Nanobody substitutions against a bacterial WYL domain-containing protein

Target, a bacterial WYL domain-containing protein: MVNTHDLIAQAIREKKQITAYYQDYFREMCPHALGTKKGKPQALFYQFGGESSKGQVFPGSDTNWRCIPIEGLVGVTIREGEWYTANNHSRAQTCIDYIEVEVSI

Starting nanobody, numbered sequentially rather than by an antibody scheme: QVQLVESGGGLVQAGGSLRLSCAASGITFSSSDMAWYRQDPGKQRALVARILRSGYTIYDDSVKGRFTISRDNAKNTVHLQMNSLKPEDTAVYYCNAFDKSSKQEYWGQGTQVTVSS

Predicted structure:
């Protein structure tokens, strides 16, 4: 059985999608970085599908980047699919203190 | 007590159709996301289709245009209409619910779908 940390790390290395529940919403996401924030495991995701508290999420909306403590993820699944990203990564700059793995380019 | 009871599986010829049903009890259906997953022997369960409490639908790429997920909040049921079936659609299909009010995920017992050539 592969834990959440290792699934996210795998998805980053292989440029695969992650699906999971976070804060009770189903999310379709591309993980971009995994590491620690204030000593706790945290990952940066680009959410391209599913929902958030503000409704349906689509690529290219105003609020696609998610900074998620990985202990809050439920039902994590890795899958093949299109890689989604964006140029604007201002939240990405503050999400993780110490990067363990991040997507190339 | 939560129960998700699947029905409508069976044996069908390639090109045919089936309609799976899942009757839910013991959950707050209107605040639940409902889904169908499939499982092949020796593999993880894989999402086939999900219908969120908002009505928004999500499909695996391999079933888009052939399968339709729907829900009936009055009857606490979710359905999967499976058209243009192929032998590779053969699997056990599981009903899944995520109930926002309890913050818990629930699974049915599964129903076998077998598509012969």

All structures and effects of sequence changes were computed, not measured.

Trial 1. Binder Leu52 to His and Arg53 to Asn altered CDR2 of the starting design, whose position on the target was uncertain. The variant was likely a poorer binder than the start. Its position was also uncertain, so no contacts explained the loss.

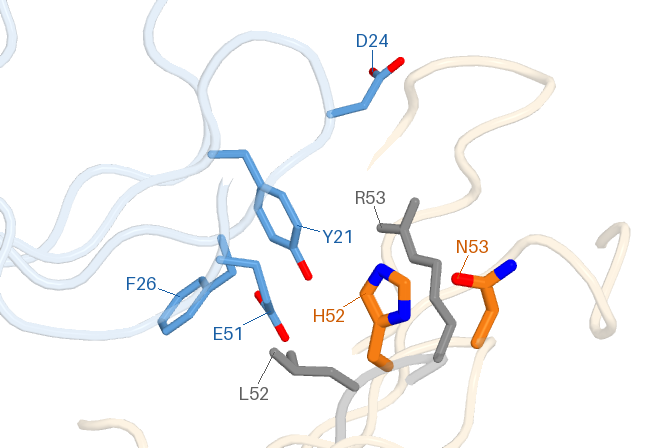
Leu52 to His and Arg53 to Asn near target Tyr21, Asp24, Phe26 and Glu51, with old side chains gray, new ones orange and target residues blue. In every panel, a dashed line is a polar contact in that particular model; the description keeps to bonds found in a majority of the models.

Trial 2. Binder Asp33 to Leu in CDR1 and Arg53 to Leu replaced two charged residues with no established contacts. The variant was predicted to perform worse than the start. Without a reliable model of the complex, neither substitution could be singled out.

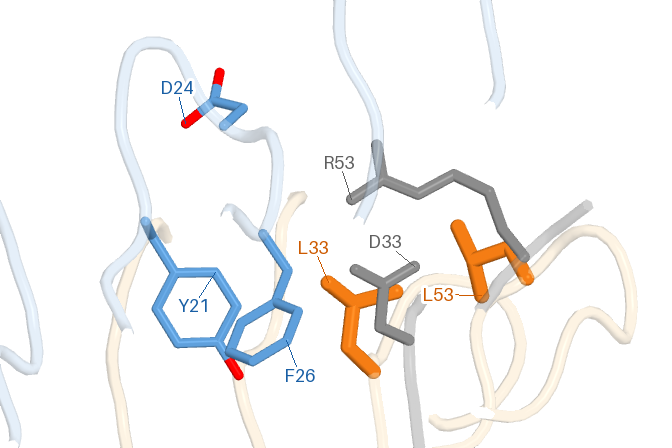
Asp33 to Leu and Arg53 to Leu near target Tyr21, Asp24 and Phe26.

Trial 3. Binder Tyr56 to Phe removed a CDR2 hydroxyl with no known partner. Next to the start, the variant was predicted to bind about equally well. It remained hard to place, and the hydroxyl appeared to matter little.

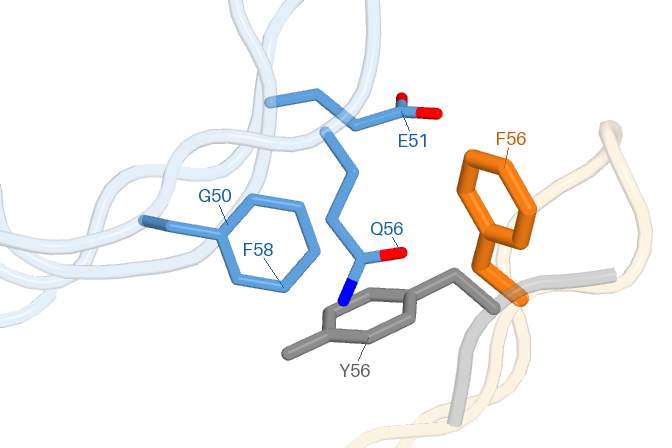
Tyr56 to Phe near target Gly50, Glu51, Gln56 and Phe58.

Trial 4. Binder Arg50 to Phe exchanged a CDR2 charge, also without assigned contacts, for an aromatic ring. The nanobody became a weaker predicted binder. No dependable structure emerged, though the position may have preferred a flexible, positive side chain.

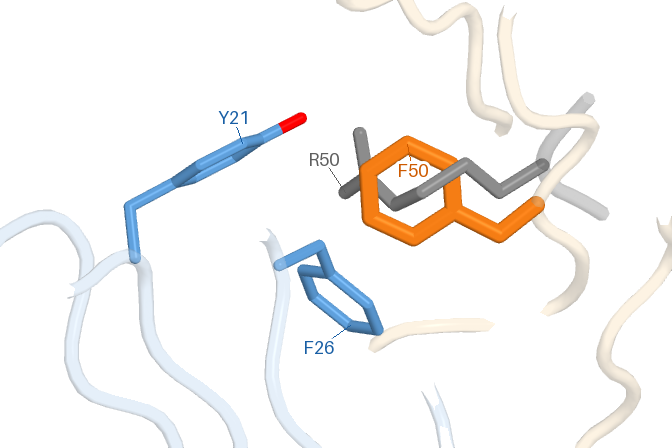
Arg50 to Phe near target Tyr21 and Phe26.

Trial 5. Binder Tyr56 to Asn put a small amide in place of the ring, whose contacts were unknown. The predicted outcome was a gain of affinity, and this became the best design so far. The nanobody now had a credible placement, with Asn56 hydrogen-bonded to Glu51 in a target loop. A short donor probably reached this carboxylate more comfortably than either aromatic residue could.

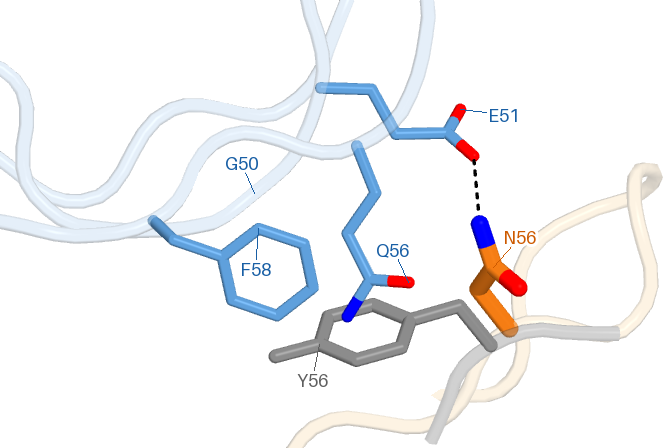
Tyr56 to Asn near target Gly50, Glu51, Gln56 and Phe58.

Trial 6. Binder Leu52 to Tyr was paired with Phe98 to Leu in CDR3. Leu52 had rested against target Glu51, and Phe98 against target Tyr21 and Asp24. The pair lowered predicted affinity. The placement became uncertain again, perhaps from crowding at 52 or lost ring contact at 98.

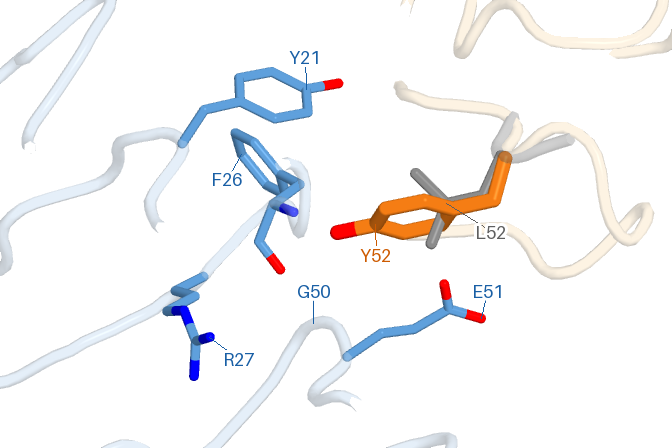
Leu52 to Tyr, overlaid on the earlier design's pose, near target Tyr21, Phe26, Arg27, Gly50 and Glu51.

Trial 7. Binder Phe98 to Ile alone replaced the ring lying against target Tyr21 and Asp24. This was likely a far poorer binder than the best design so far. It could not be placed reliably, suggesting that this design depended on an aromatic surface there.

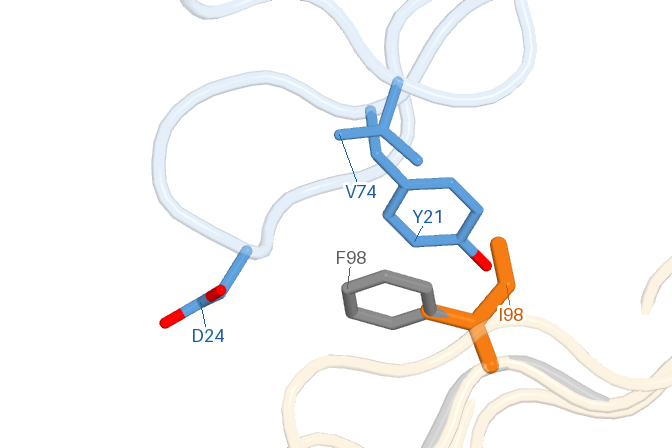
Phe98 to Ile, overlaid on the earlier design's pose, near target Tyr21, Asp24 and Val74.

Trial 8. Binder Leu52 to Arg introduced a positive charge where leucine had touched target Glu51. The variant was predicted to perform far worse than the best design so far. No trustworthy pose remained. Despite the neighboring acid, the site seemed to suit a compact nonpolar residue.

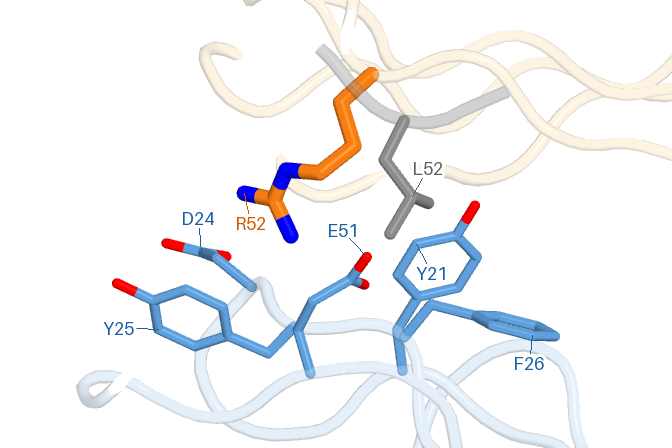
Leu52 to Arg near target Tyr21, Asp24, Tyr25, Phe26 and Glu51.

Trial 9. Binder Phe98 to Ile was combined with Lys100 to Trp in CDR3. Phe98 had contacted target Tyr21 and Asp24, and Lys100 only Asp24. The variant was predicted to bind far better, and both substitutions were carried forward. Ile98 touched Tyr21, while Trp100 covered both Tyr21 and Asp24. Since Ile98 alone had fared badly, the rescue pointed to tryptophan, whose broad ring probably took over the aromatic role of Phe98.

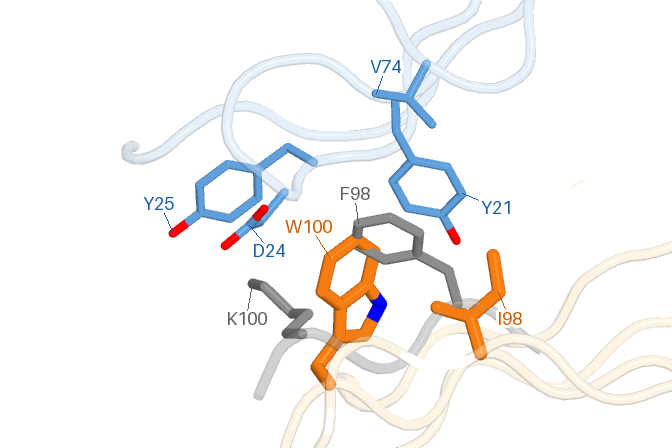
Phe98 to Ile and Lys100 to Trp near target Tyr21, Asp24, Tyr25 and Val74.

Trial 10. Binder Asn56 to Leu came with Ile98 to Phe. Asn56 had hydrogen-bonded to target Glu51 and touched target Gln56, while Ile98 lay against target Tyr21. The nanobody became a much weaker predicted binder. Leu56 touched target Gly50, Glu51 and Gln56 without a hydrogen bond, and Phe98 still met Tyr21. Binder Leu52 and Trp100 gained contacts with target Phe26 and Tyr25, respectively, but binder Asp33 lost its hydrogen bond to Tyr21 and binder Leu47 left Phe26. The added packing apparently could not replace the polar bonds.

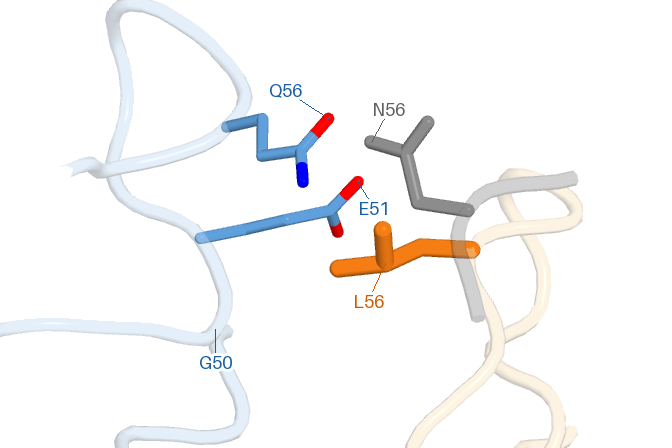
Asn56 to Leu near target Gly50, Glu51 and Gln56.

Trial 11. Binder Asp33 to Trp and Asn56 to Gly replaced the residues hydrogen-bonded to target Tyr21 and Glu51, respectively. The predicted outcome was a large loss of affinity. The complex was no longer well defined, plausibly because both anchors were gone, although tryptophan's bulk may also have interfered.

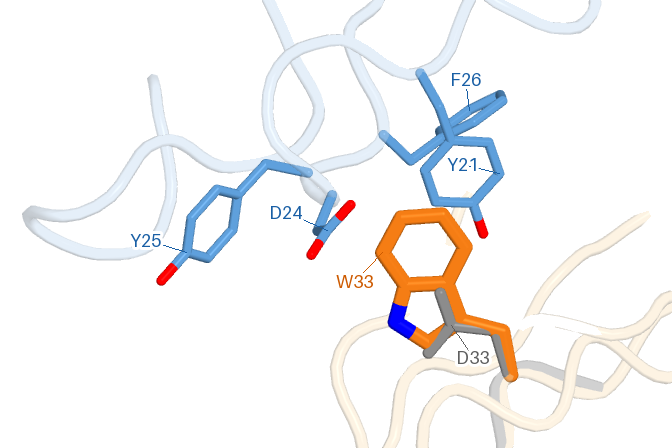
Asp33 to Trp, overlaid on the earlier design's pose, near target Tyr21, Asp24, Tyr25 and Phe26.

Trial 12. Binder Ile58 to Leu in CDR2 accompanied Trp100 to Arg. Ile58 had lain against target Phe26, Glu28 and Gly50, and Trp100 against target Tyr21 and Asp24. Together they sharply lowered predicted affinity. The placement was unreliable. Losing the large ring seemed the likelier cause, but the change at 58 was not tested separately.

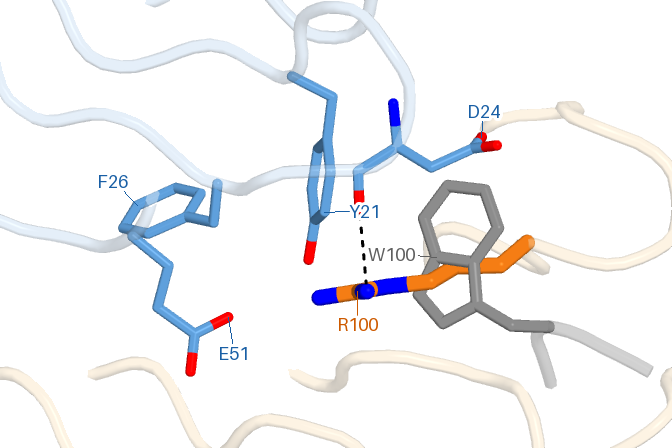
Trp100 to Arg near target Tyr21, Asp24, Phe26 and Glu51.

Trial 13. Binder Ile98 to Phe and Trp100 to Val changed two residues touching target Tyr21, the latter also touching Asp24. The variant was likely a poorer binder than the best design so far. Phe98 kept contact with Tyr21, but Val100 reached only Asp24. A ring at 98 apparently did not make up for the missing one at 100.

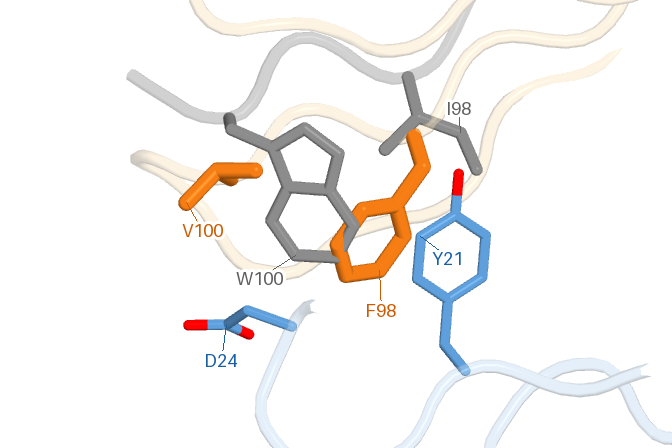
Trp100 to Val and Ile98 to Phe near target Tyr21 and Asp24.

Trial 14. Binder Arg50 to Phe and Ile98 to Trp placed rings where the old residues had met target Phe26 and Tyr21, respectively. The variant was predicted to perform far worse. It had no convincing pose, possibly because the rings overcrowded the patch. Phe50 had also been unfavorable alone in the starting design.

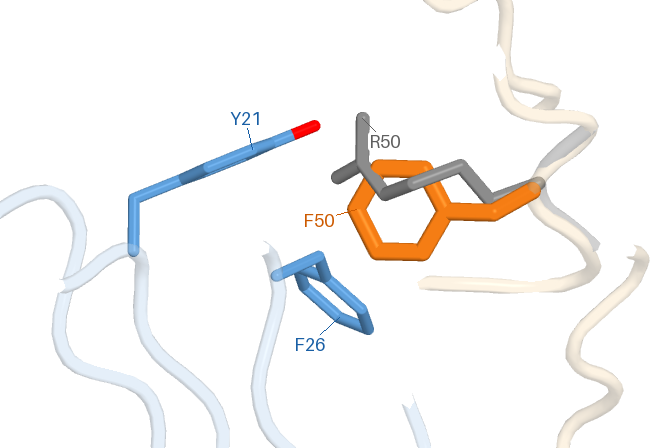
Arg50 to Phe, overlaid on the earlier design's pose, near target Tyr21 and Phe26.

Trial 15. Binder Asp33 to Val and Trp100 to Met replaced a hydrogen-bond partner of target Tyr21 and the ring covering Tyr21 and Asp24. The variant was predicted to bind far worse. It sat differently, with Val33 against target Asp24 and Met100 against target Tyr21 and Val74. The two original residues had probably helped fix the orientation.

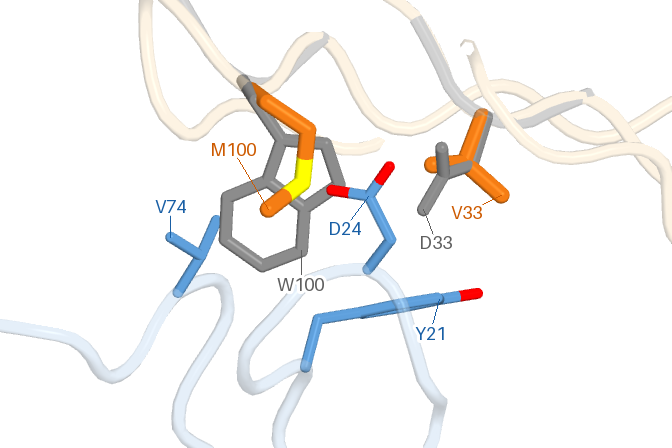
Trp100 to Met and Asp33 to Val, with the old binder overlaid on the new pose, near target Tyr21, Asp24 and Val74.

Trial 16. Binder Ile58 to Tyr enlarged the side chain resting on target Phe26, Glu28 and Gly50. The nanobody became a tighter predicted binder, and Tyr58 was kept. It preserved those contacts and added hydrogen bonds to target Gln56 and the backbone of Gly50, while binder Leu52 now reached Phe26. Tyrosine likely suited this junction of strand and loop by offering both a packing surface and a polar tip.

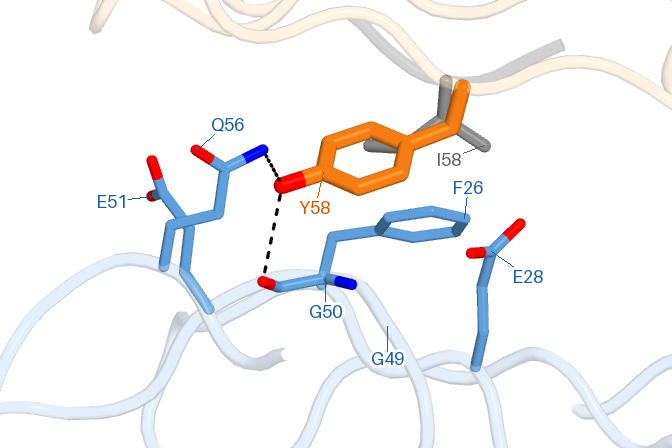
Ile58 to Tyr near target Phe26, Glu28, Gly49, Gly50, Glu51 and Gln56.

Trial 17. Binder Arg50 to Lys came with Tyr59 to Phe in CDR2. Arg50 had lain against target Tyr21 and Phe26, while Tyr59 only grazed target Glu28 and Arg79. The predicted outcome was a gain of affinity, and both were kept. Lys50 hydrogen-bonded to Tyr21 and still touched Phe26, whereas Phe59 merely brushed Glu28. The new bond was a plausible reason, though neither substitution was tested alone.

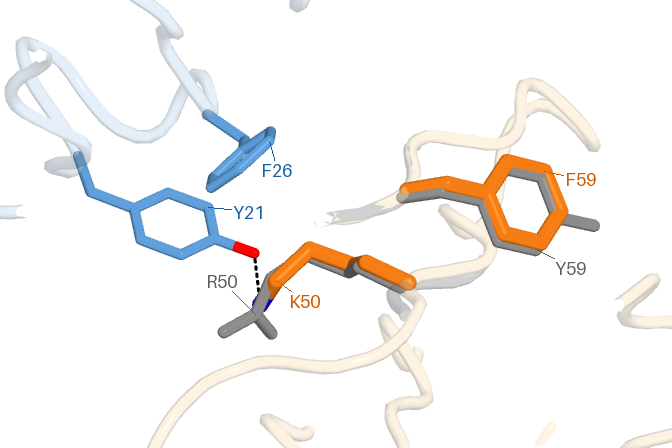
Arg50 to Lys and Tyr59 to Phe near target Tyr21 and Phe26.

The design from trial 17 was the best overall, with a confidently modelled interface and far better predicted binding than the start. It carried Arg50 to Lys, Tyr56 to Asn, Ile58 to Tyr, Tyr59 to Phe, Phe98 to Ile and Lys100 to Trp.

Final nanobody: QVQLVESGGGLVQAGGSLRLSCAASGITFSSSDMAWYRQDPGKQRALVAKILRSGNTYFDDSVKGRFTISRDNAKNTVHLQMNSLKPEDTAVYYCNAIDWSSKQEYWGQGTQVTVSS

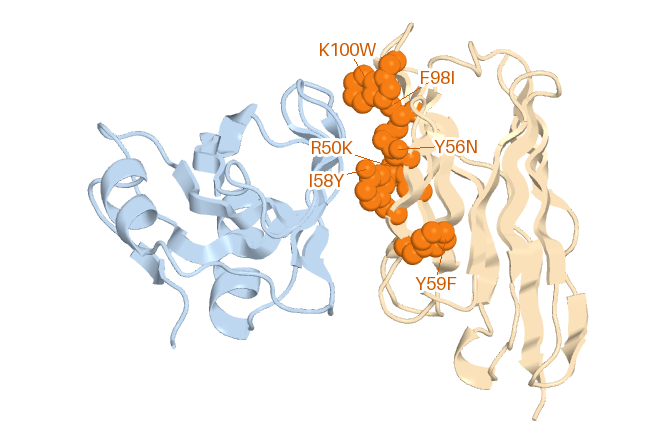
The whole final complex, with the target pale blue, the binder pale orange and side chains that differ from the start as orange spheres.

The predictions favored a binder that covered the target's strand aromatics, Tyr21 and Phe26, and hydrogen-bonded to the nearby loops. Tyr21 was best served by a large ring at binder 100, a smaller hydrophobe at 98, and polar partners in Asp33 and Lys50. Phe26 was covered by binder Leu47, Lys50, Leu52 and Tyr58. The loop bearing Gly50, Glu51 and Gln56 suited short hydrogen-bond donors, binder Ser54 and Asn56, and the hydroxyl-tipped ring of Tyr58. Target Asp24 took a salt bridge from binder Lys103 and a backbone hydrogen bond from Arg53, and binder Asp61 bonded to the backbone of target Glu82.

The predictions disfavored Phe at binder 50, Arg at 52, aromatics rather than Asn at 56, and Ile at 98 without Trp100. Variants that gave up Asp33, Leu52, Asn56 or Trp100 all fared worse, although most of that evidence came from paired substitutions.